# A nanobody against a Bacteroidota rhodanese domain-containing protein

This site on a rhodanese domain-containing protein from Bacteroidota mixes acidic side chains with an exposed strand and nearby nonpolar residues. A binder has to cover the nonpolar surface while compensating the charged and polar groups for the water they lose. All structures and binding outcomes described here come from computation, not experiment.

Target sequence: MPDIFKNHGIQTHGILSLSPRETCELVKQGAYLIDLRDTDFSDYKAFDVVNVISLPIGVFDEHADKLDPENYYILADSSGLKSRLFAEKLREKGFGHVSSMSGGFVEWERDGMPVRVDVNERLSGSCACQLKPRERGRSEK

Starting nanobody: EVQLVESGGGLVQAGESLRLSCAASGSVSLIVSMGWYRQPPGKQREGVAAITSTGKTKYAESVKGRFAISKANAKNTVYLQMNSLRPEDTAVYYCKVKLIIGKYWGQGTQVTVSS

Predicted structure:
């Protein structure tokens, strides 16, 4: 496979940074989009493209080693603040074709890239969160 | 394809307990999370509880302290222990399984809590 990242994006700390439009185009050429968002958000509003891998930050280390290191990966989060860090983690594991999407899902949606909405995943209720992380308790009998 | 089968629903009195079970079968790949949602009569579906593949749990505030989610990895099965049930817990309960590729829903099981 030719280097499909060639002539795209901007290098930042050794990680290629791609716009949402570039990401959408490169996924059509066979790249995989790794969605780092919690499933609460990604199940409600999804990147509506092929080759999306759901790999939330909380389970990233458990599943990352099972990815094929020869594939082209573009990592995306909610707002672009953490995706480069996780791209660096893959690079450190020997992945040769890793990039980060700037602006995250927020910019993807603002730029008019394809989005799929699942009304059955709508977060509803009062001001209280629908799902909250359980606090770590003390180990006691 | 993946199929989800819920079981354990029924009619109970307020204050009683039920345990829901959901088994995933078929082409089950790497599981990212499993969870329970419910749809009360005349209302939209809402999240109840979720558990990640590493065992981290989340709960809706309305069920925190009363419901407990757990899983059996070898059986690709998620459970919801529902204690101290209230009439407002009456709903159809749906199992959801998120794989690294794909998301699947069960057909639902009815839970009815009478006062």
């Amino acid at each position: 496979m030719p280097d499909i990242f060639k002539n795209h994006g901007i290098q930042t700390h050794g990680i290629l940074s791609l716009s949402p439009r570039e990401t959408c185009e490169l996924v059509k050429q066979g790249a995989y989009l790794i969605d780092l968002r919690d499933t609460d958000f990604s199940d409600y509003k999804a990147f509506d493209v092929v080759n999306v891998i759901s790999l939330p930050i909380g389970v990233f280390d458990e599943h990352a080693d099972k990815l094929d290191p020869e594939n082209y990966y573009i990592l995306a989060d909610s707002s672009g603040l953490k995706s480069r860090l996780f791209a660096e983690k893959l690079r450190e594991k020997g992945f040769g074709h890793v990039s980060s999407m700037s602006g995250g899902f927020v910019e993807w949606e603002r730029d008019g890239m394809p989005v799929r909405v699942d009304v059955n995943e709508r977060l509803s209720g009062s001001c209280a969160c629908q799902l909250k992380p359980r606090e770590r308790g003390r180990s006691e009998k | 394809e993946v199929q989800l089968v819920e079981s354990g629903g029924g009619l109970v009195q307020a204050g009683e307990s039920l345990r829901l079970s959901c088994a995933a079968s078929g082409s089950v790949s790497l599981i990212v999370s499993m969870g329970w949602y419910r749809q009360p009569p005349g209302k939209q579906r809402e999240g109840v509880a979720a558990i990640t593949s590493t065992g981290k749990t989340k709960y809706a505030e309305s069920v925190k302290g009363r419901f407990a989610i757990s899983k059996a990895n070898a059986k690709n099965t998620v459970y919801l222990q529902m204690n101290s049930l209230r009439p407002e817990d009456t709903a159809v309960y749906y199992c959801k399984v998120k794989l690294i590729i794909g998301k699947y829903w069960g057909q639902g099981t009815q839970v009815t809590v009478s006062s």

Residues are numbered sequentially along each chain, not by an antibody scheme. Each step modifies the current lead, which is initially the starting nanobody.

## Step 1: S33N and S53Y

Binder S33 in CDR1 grazes target T39, while S53 in CDR2 hydrogen-bonds to target E62 and H63. With asparagine and tyrosine in their places, the design ranks lower and is set aside. The model cannot place it reliably, so crowding by the larger side chains is only a possible cause.

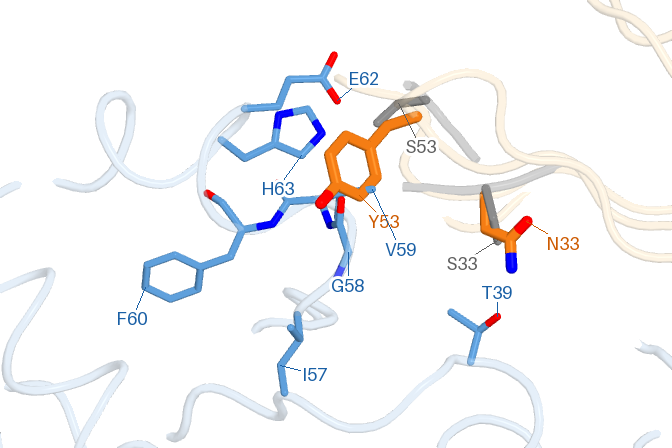
Binder S33N and S53Y are overlaid on the earlier pose near target T39, E62 and H63, with old side chains gray, new ones orange and target residues blue. In every panel, a dashed line is a polar contact in that particular model; the discussion ignores those that don't recur across predictions.

## Step 2: S53R and K98Y

Arginine replaces binder S53, the partner of target E62 and H63, and tyrosine replaces CDR3 residue K98, which forms a salt bridge with target D43. The pair scores far below the current lead. No dependable pose emerges. Tyrosine cannot keep the salt bridge, but either replacement could be responsible.

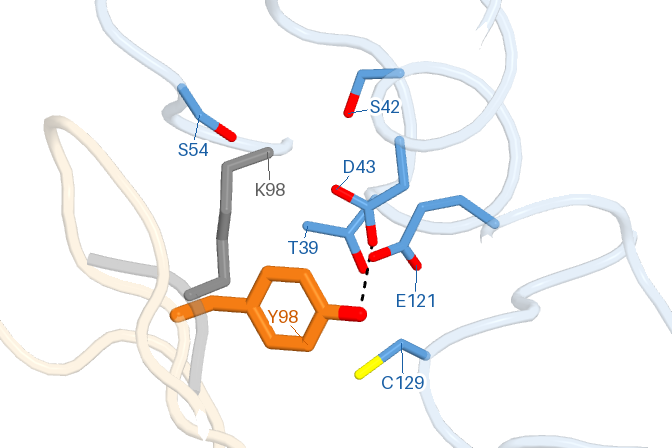
Binder K98Y is shown with target T39, S42, D43 and S54.

## Step 3: S53N and T54S

These replacements alter CDR2 where S53 bonds to target E62 and H63 and T54 rests against E62. By the model, the variant is much less likely to bind. Its placement is uncertain, but the result suggests that polarity alone does not satisfy this patch.

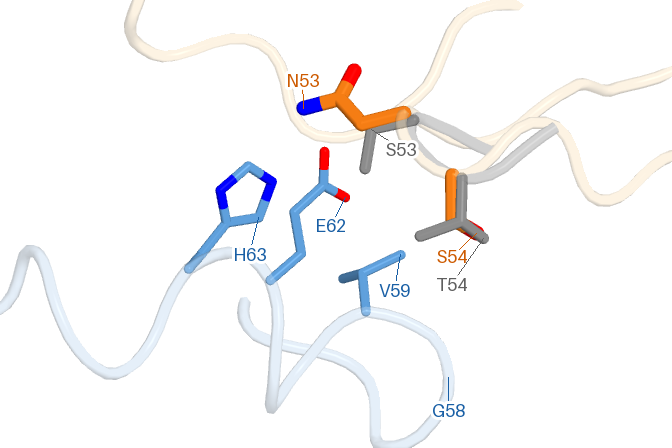
Binder S53N and T54S are laid onto the earlier pose beside target V59, E62 and H63.

## Step 4: T52R and K58R

In CDR2, T52 lightly touches target V59, while K58 forms salt bridges with target D38 and D40 and lies against L131, K132 and P133. Arginine at both positions ranks worse, so the starting nanobody remains the current lead. There is no trustworthy pose to explain why extra positive charge does not help on this acidic surface.

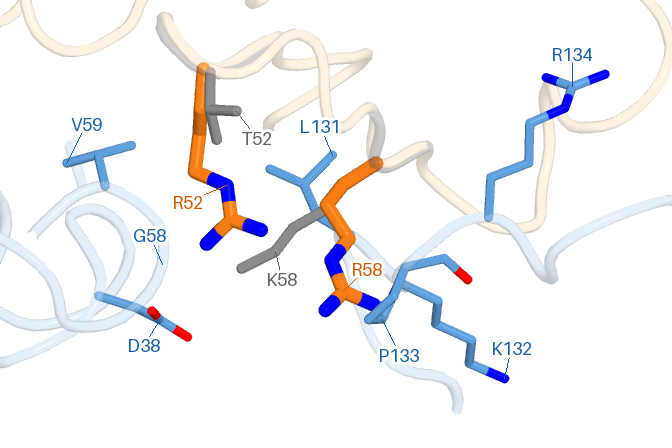
Binder T52R and K58R are superposed on the earlier pose near target D38, V59 and L131 through R134.

## Step 5: I101M

Methionine replaces CDR3 residue I101, which only brushes target V52. This is predicted to strengthen binding, and the variant becomes the current lead. M101 settles against target I53, probably because its longer, unbranched side chain reaches nonpolar surface that isoleucine cannot.

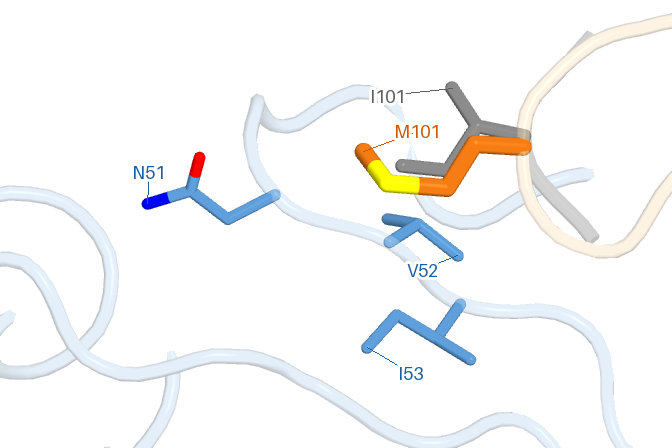
Binder I101M appears beside target N51, V52 and I53.

## Step 6: L30S

In the current lead, CDR1 residue L30 makes only glancing contact with target H63 and K66. Serine here ranks higher and is carried forward. Its own contact is just as faint, but the pose shifts and binder S33 gains a hydrogen bond to target T39. Removing a poorly buried leucine from polar surroundings may let the loop seat better.

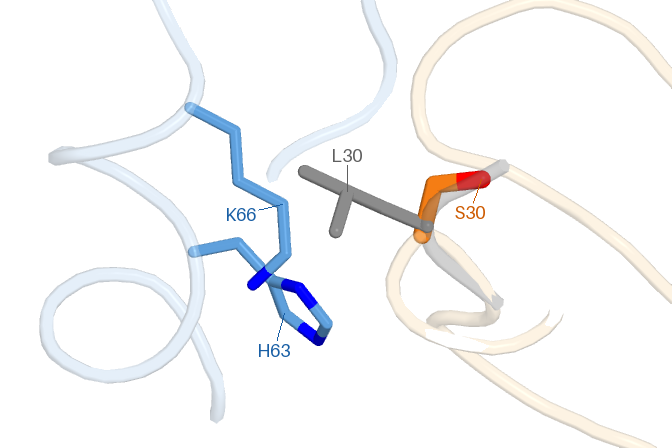
Binder L30S is shown with target H63 and K66.

## Step 7: T52S and I100T

Binder T52 skims target V59. I100, in CDR3, lies against target I53, H63 and K66 and shares a backbone hydrogen bond with S54. Replacing them with serine and threonine scores below the current lead.

T100 keeps the backbone bond and the H63 contact but loses I53 and K66, while S52 sits marginally near target D38 and T39. The pose shifts, adding some contacts and breaking others, including the bond from the backbone of binder I31 to target H63. Neither replacement can be singled out from this result.

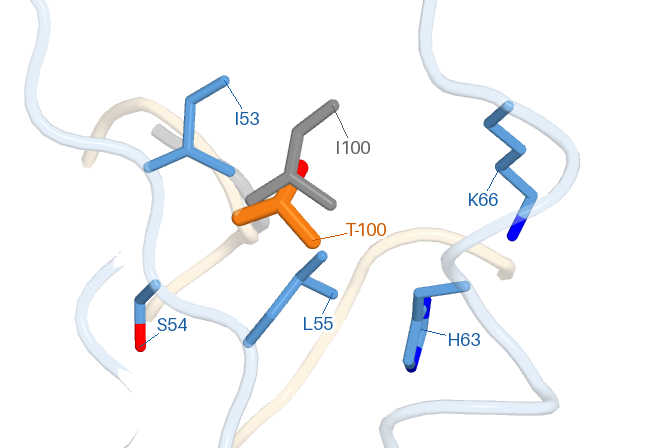
Binder I100T is shown among target I53, S54, H63 and K66.

## Step 8: S33D and L99V

Aspartate replaces binder S33, which hydrogen-bonds to target T39, and valine replaces CDR3 residue L99, which scarcely reaches target S54. The design ranks far worse. D33 still bonds to T39 and V99 remains peripheral, so the contacts hardly explain the drop. Repulsion from the target's nearby carboxylates is plausible, as is a change in CDR3 shape.

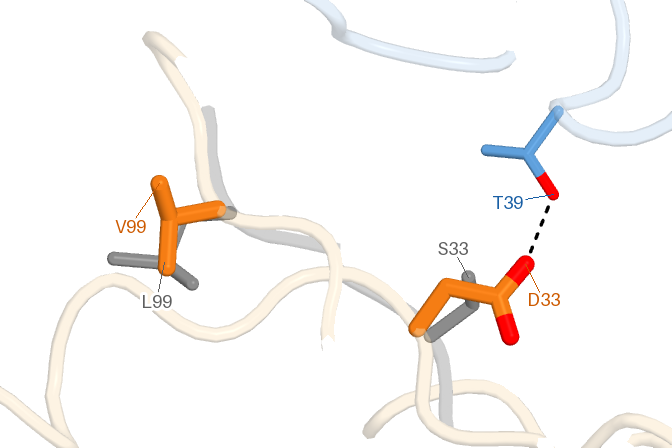
Binder S33D and L99V are shown with target T39.

## Step 9: S53D

Aspartate alone replaces binder S53, the hydrogen-bond partner of target E62 and H63. The replacement is predicted to weaken binding. D53 holds on to H63 and meets target V59, but the E62 bond disappears. A carboxylate cannot donate a hydrogen bond as serine does, and it probably repels the glutamate.

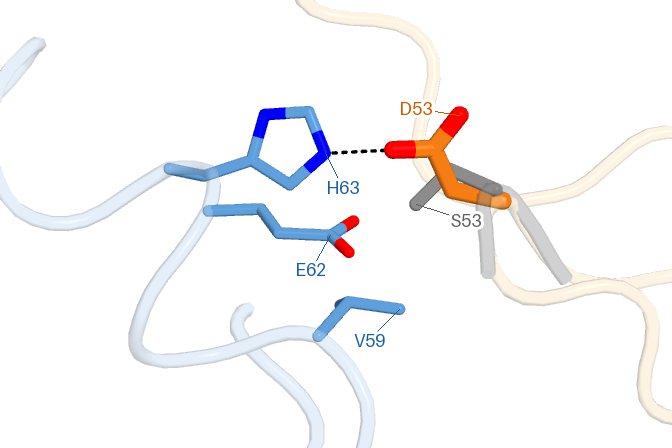
Binder S53D faces target V59, E62 and H63.

## Step 10: L99I

Binder L99, at the margin of target S54, becomes its isomer isoleucine. The variant ranks lower and is not kept. I99 is equally marginal, but contacts change elsewhere: despite some gains, binder S53 loses its bond to target H63, and framework R45 and E46 lose their packing against target N120 and S124. Branching next to the backbone may disturb CDR3, which would also fit the valine in step 8.

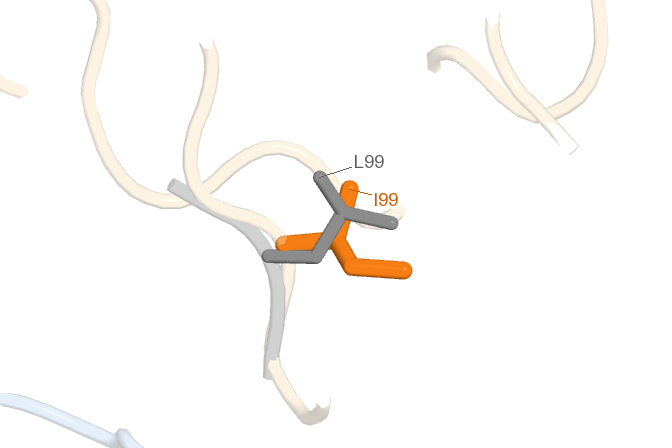
Binder L99I is shown with no target residue near enough to draw.

## Step 11: T54A

CDR2 residue T54, which now leans on target V59, is trimmed to alanine. This design scores above the current lead and takes its place. A54 only grazes target G58, V59 and E62, so added contact does not explain the gain. The smaller side chain may ease the fit around binder S53.

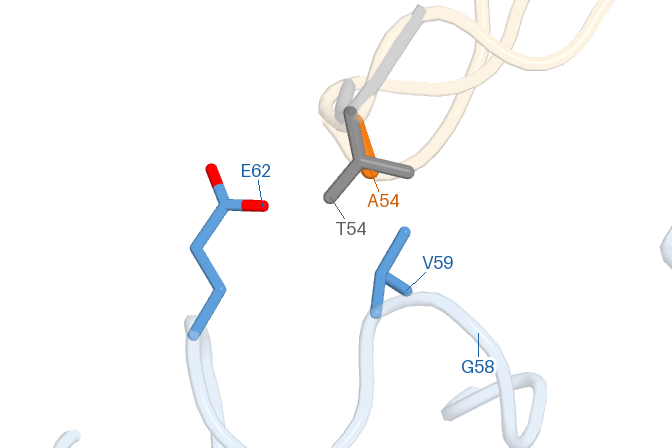
Binder T54A sits beside target G58, V59 and E62.

## Step 12: I100T

This time threonine replaces binder I100 with no other change. The isoleucine contacts target I53, L55, H63 and K66 and pairs with the backbone of S54. The variant ranks about the same, and the current lead keeps isoleucine.

T100 retains the backbone bond and the H63 contact. Binder K103 gains a salt bridge with target D118, perhaps offsetting lost packing, which includes that between binder M101 and target Y32. This hints that T52S contributes to the drop in step 7, although the backgrounds differ.

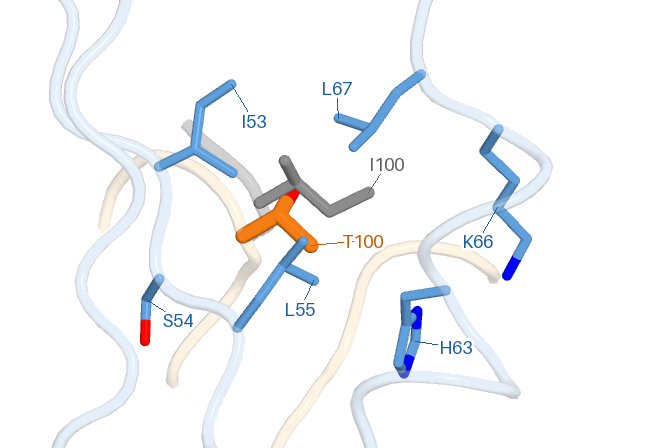
Binder I100T is shown with target I53, S54, L55, H63 and K66.

## Step 13: Y59D and I100L

Aspartate replaces CDR2 residue Y59, which brushes target L123, and leucine replaces I100 amid target I53, L55, H63 and K66. By the model, this design is more likely to bind, and both replacements enter the current lead.

L100 preserves those contacts and the backbone bond to target S54, while D59 has no stable target partner. Framework R38 and S62 gain hydrogen bonds to target S124. Better framework seating may underlie the gain, but it cannot be assigned to either replacement.

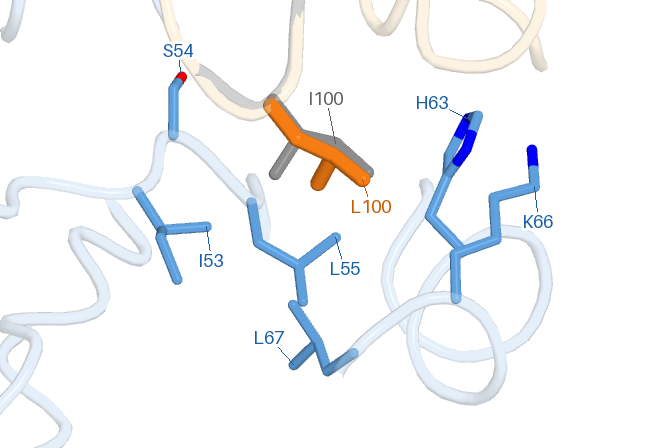
Binder I100L lies among target I53, S54, L55, H63 and K66.

## Step 14: S29D

CDR1 residue S29 hydrogen-bonds through its backbone to target K66. With aspartate here the design scores about level with the current lead, and serine stays. D29 makes the same bond, which presumably depends little on the side chain.

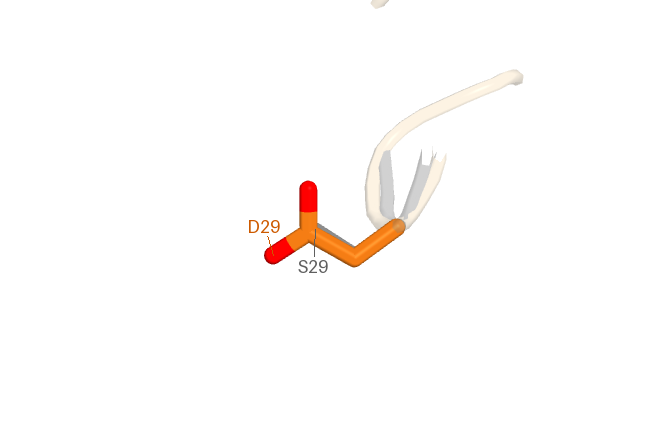
Binder S29D is shown without target residues, none being close enough to draw.

## Step 15: S53N

Asparagine alone replaces binder S53 at its hydrogen bonds to target E62 and H63. The replacement is predicted to weaken binding greatly and is dropped. N53 makes neither bond, only skimming target V59, E62 and H63, and binder S29 loses its bond to target K66. This replacement could therefore account for step 3. The position appears to need serine's short reach and hydroxyl geometry.

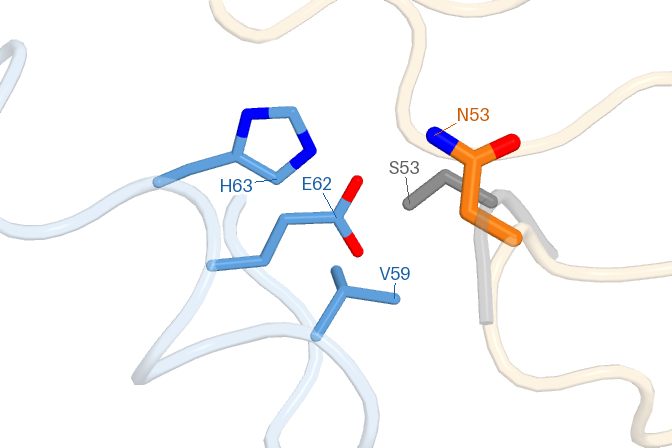
Binder S53N is shown next to target V59, E62 and H63.

## The resulting design

The best design carries L30S, T54A, Y59D, I100L and M101 from the I101M replacement. It ranks far higher than the starting nanobody, and its interface is predicted with confidence.

Final sequence: EVQLVESGGGLVQAGESLRLSCAASGSVSSIVSMGWYRQPPGKQREGVAAITSAGKTKDAESVKGRFAISKANAKNTVYLQMNSLRPEDTAVYYCKVKLLMGKYWGQGTQVTVSS

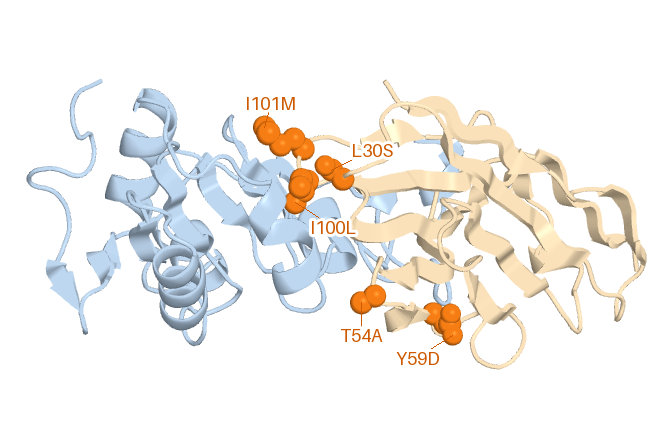
The whole final complex has the target in pale blue, the binder in pale orange and the side chains that differ from the start as orange spheres.

## What this target wants from a binder

The favored models meet the acidic surface with lysines: binder K56 pairs with target D38, K58 with D38 and D40, K96 with D43 and E121, K98 with D43, and K103 with E121. The framework also lies along target N120 through S124. None of these contacts is tested in isolation.

The clearest predicted preference is for serine at binder position 53, bridging target E62 and H63. Alanine is favored over threonine at 54, and serine over leucine at 30. In CDR3, position 100 keeps its backbone pairing with target S54 across the side chains tried, with leucine in the best design, while position 101 favors methionine reaching target I53.

The predictions argue against larger or charged residues at binder position 53 and against branching near the backbone at 99. Aspartate at 33, tyrosine at 98, arginine at 58 and replacements of T52 also deserve caution, though they appear only in paired changes.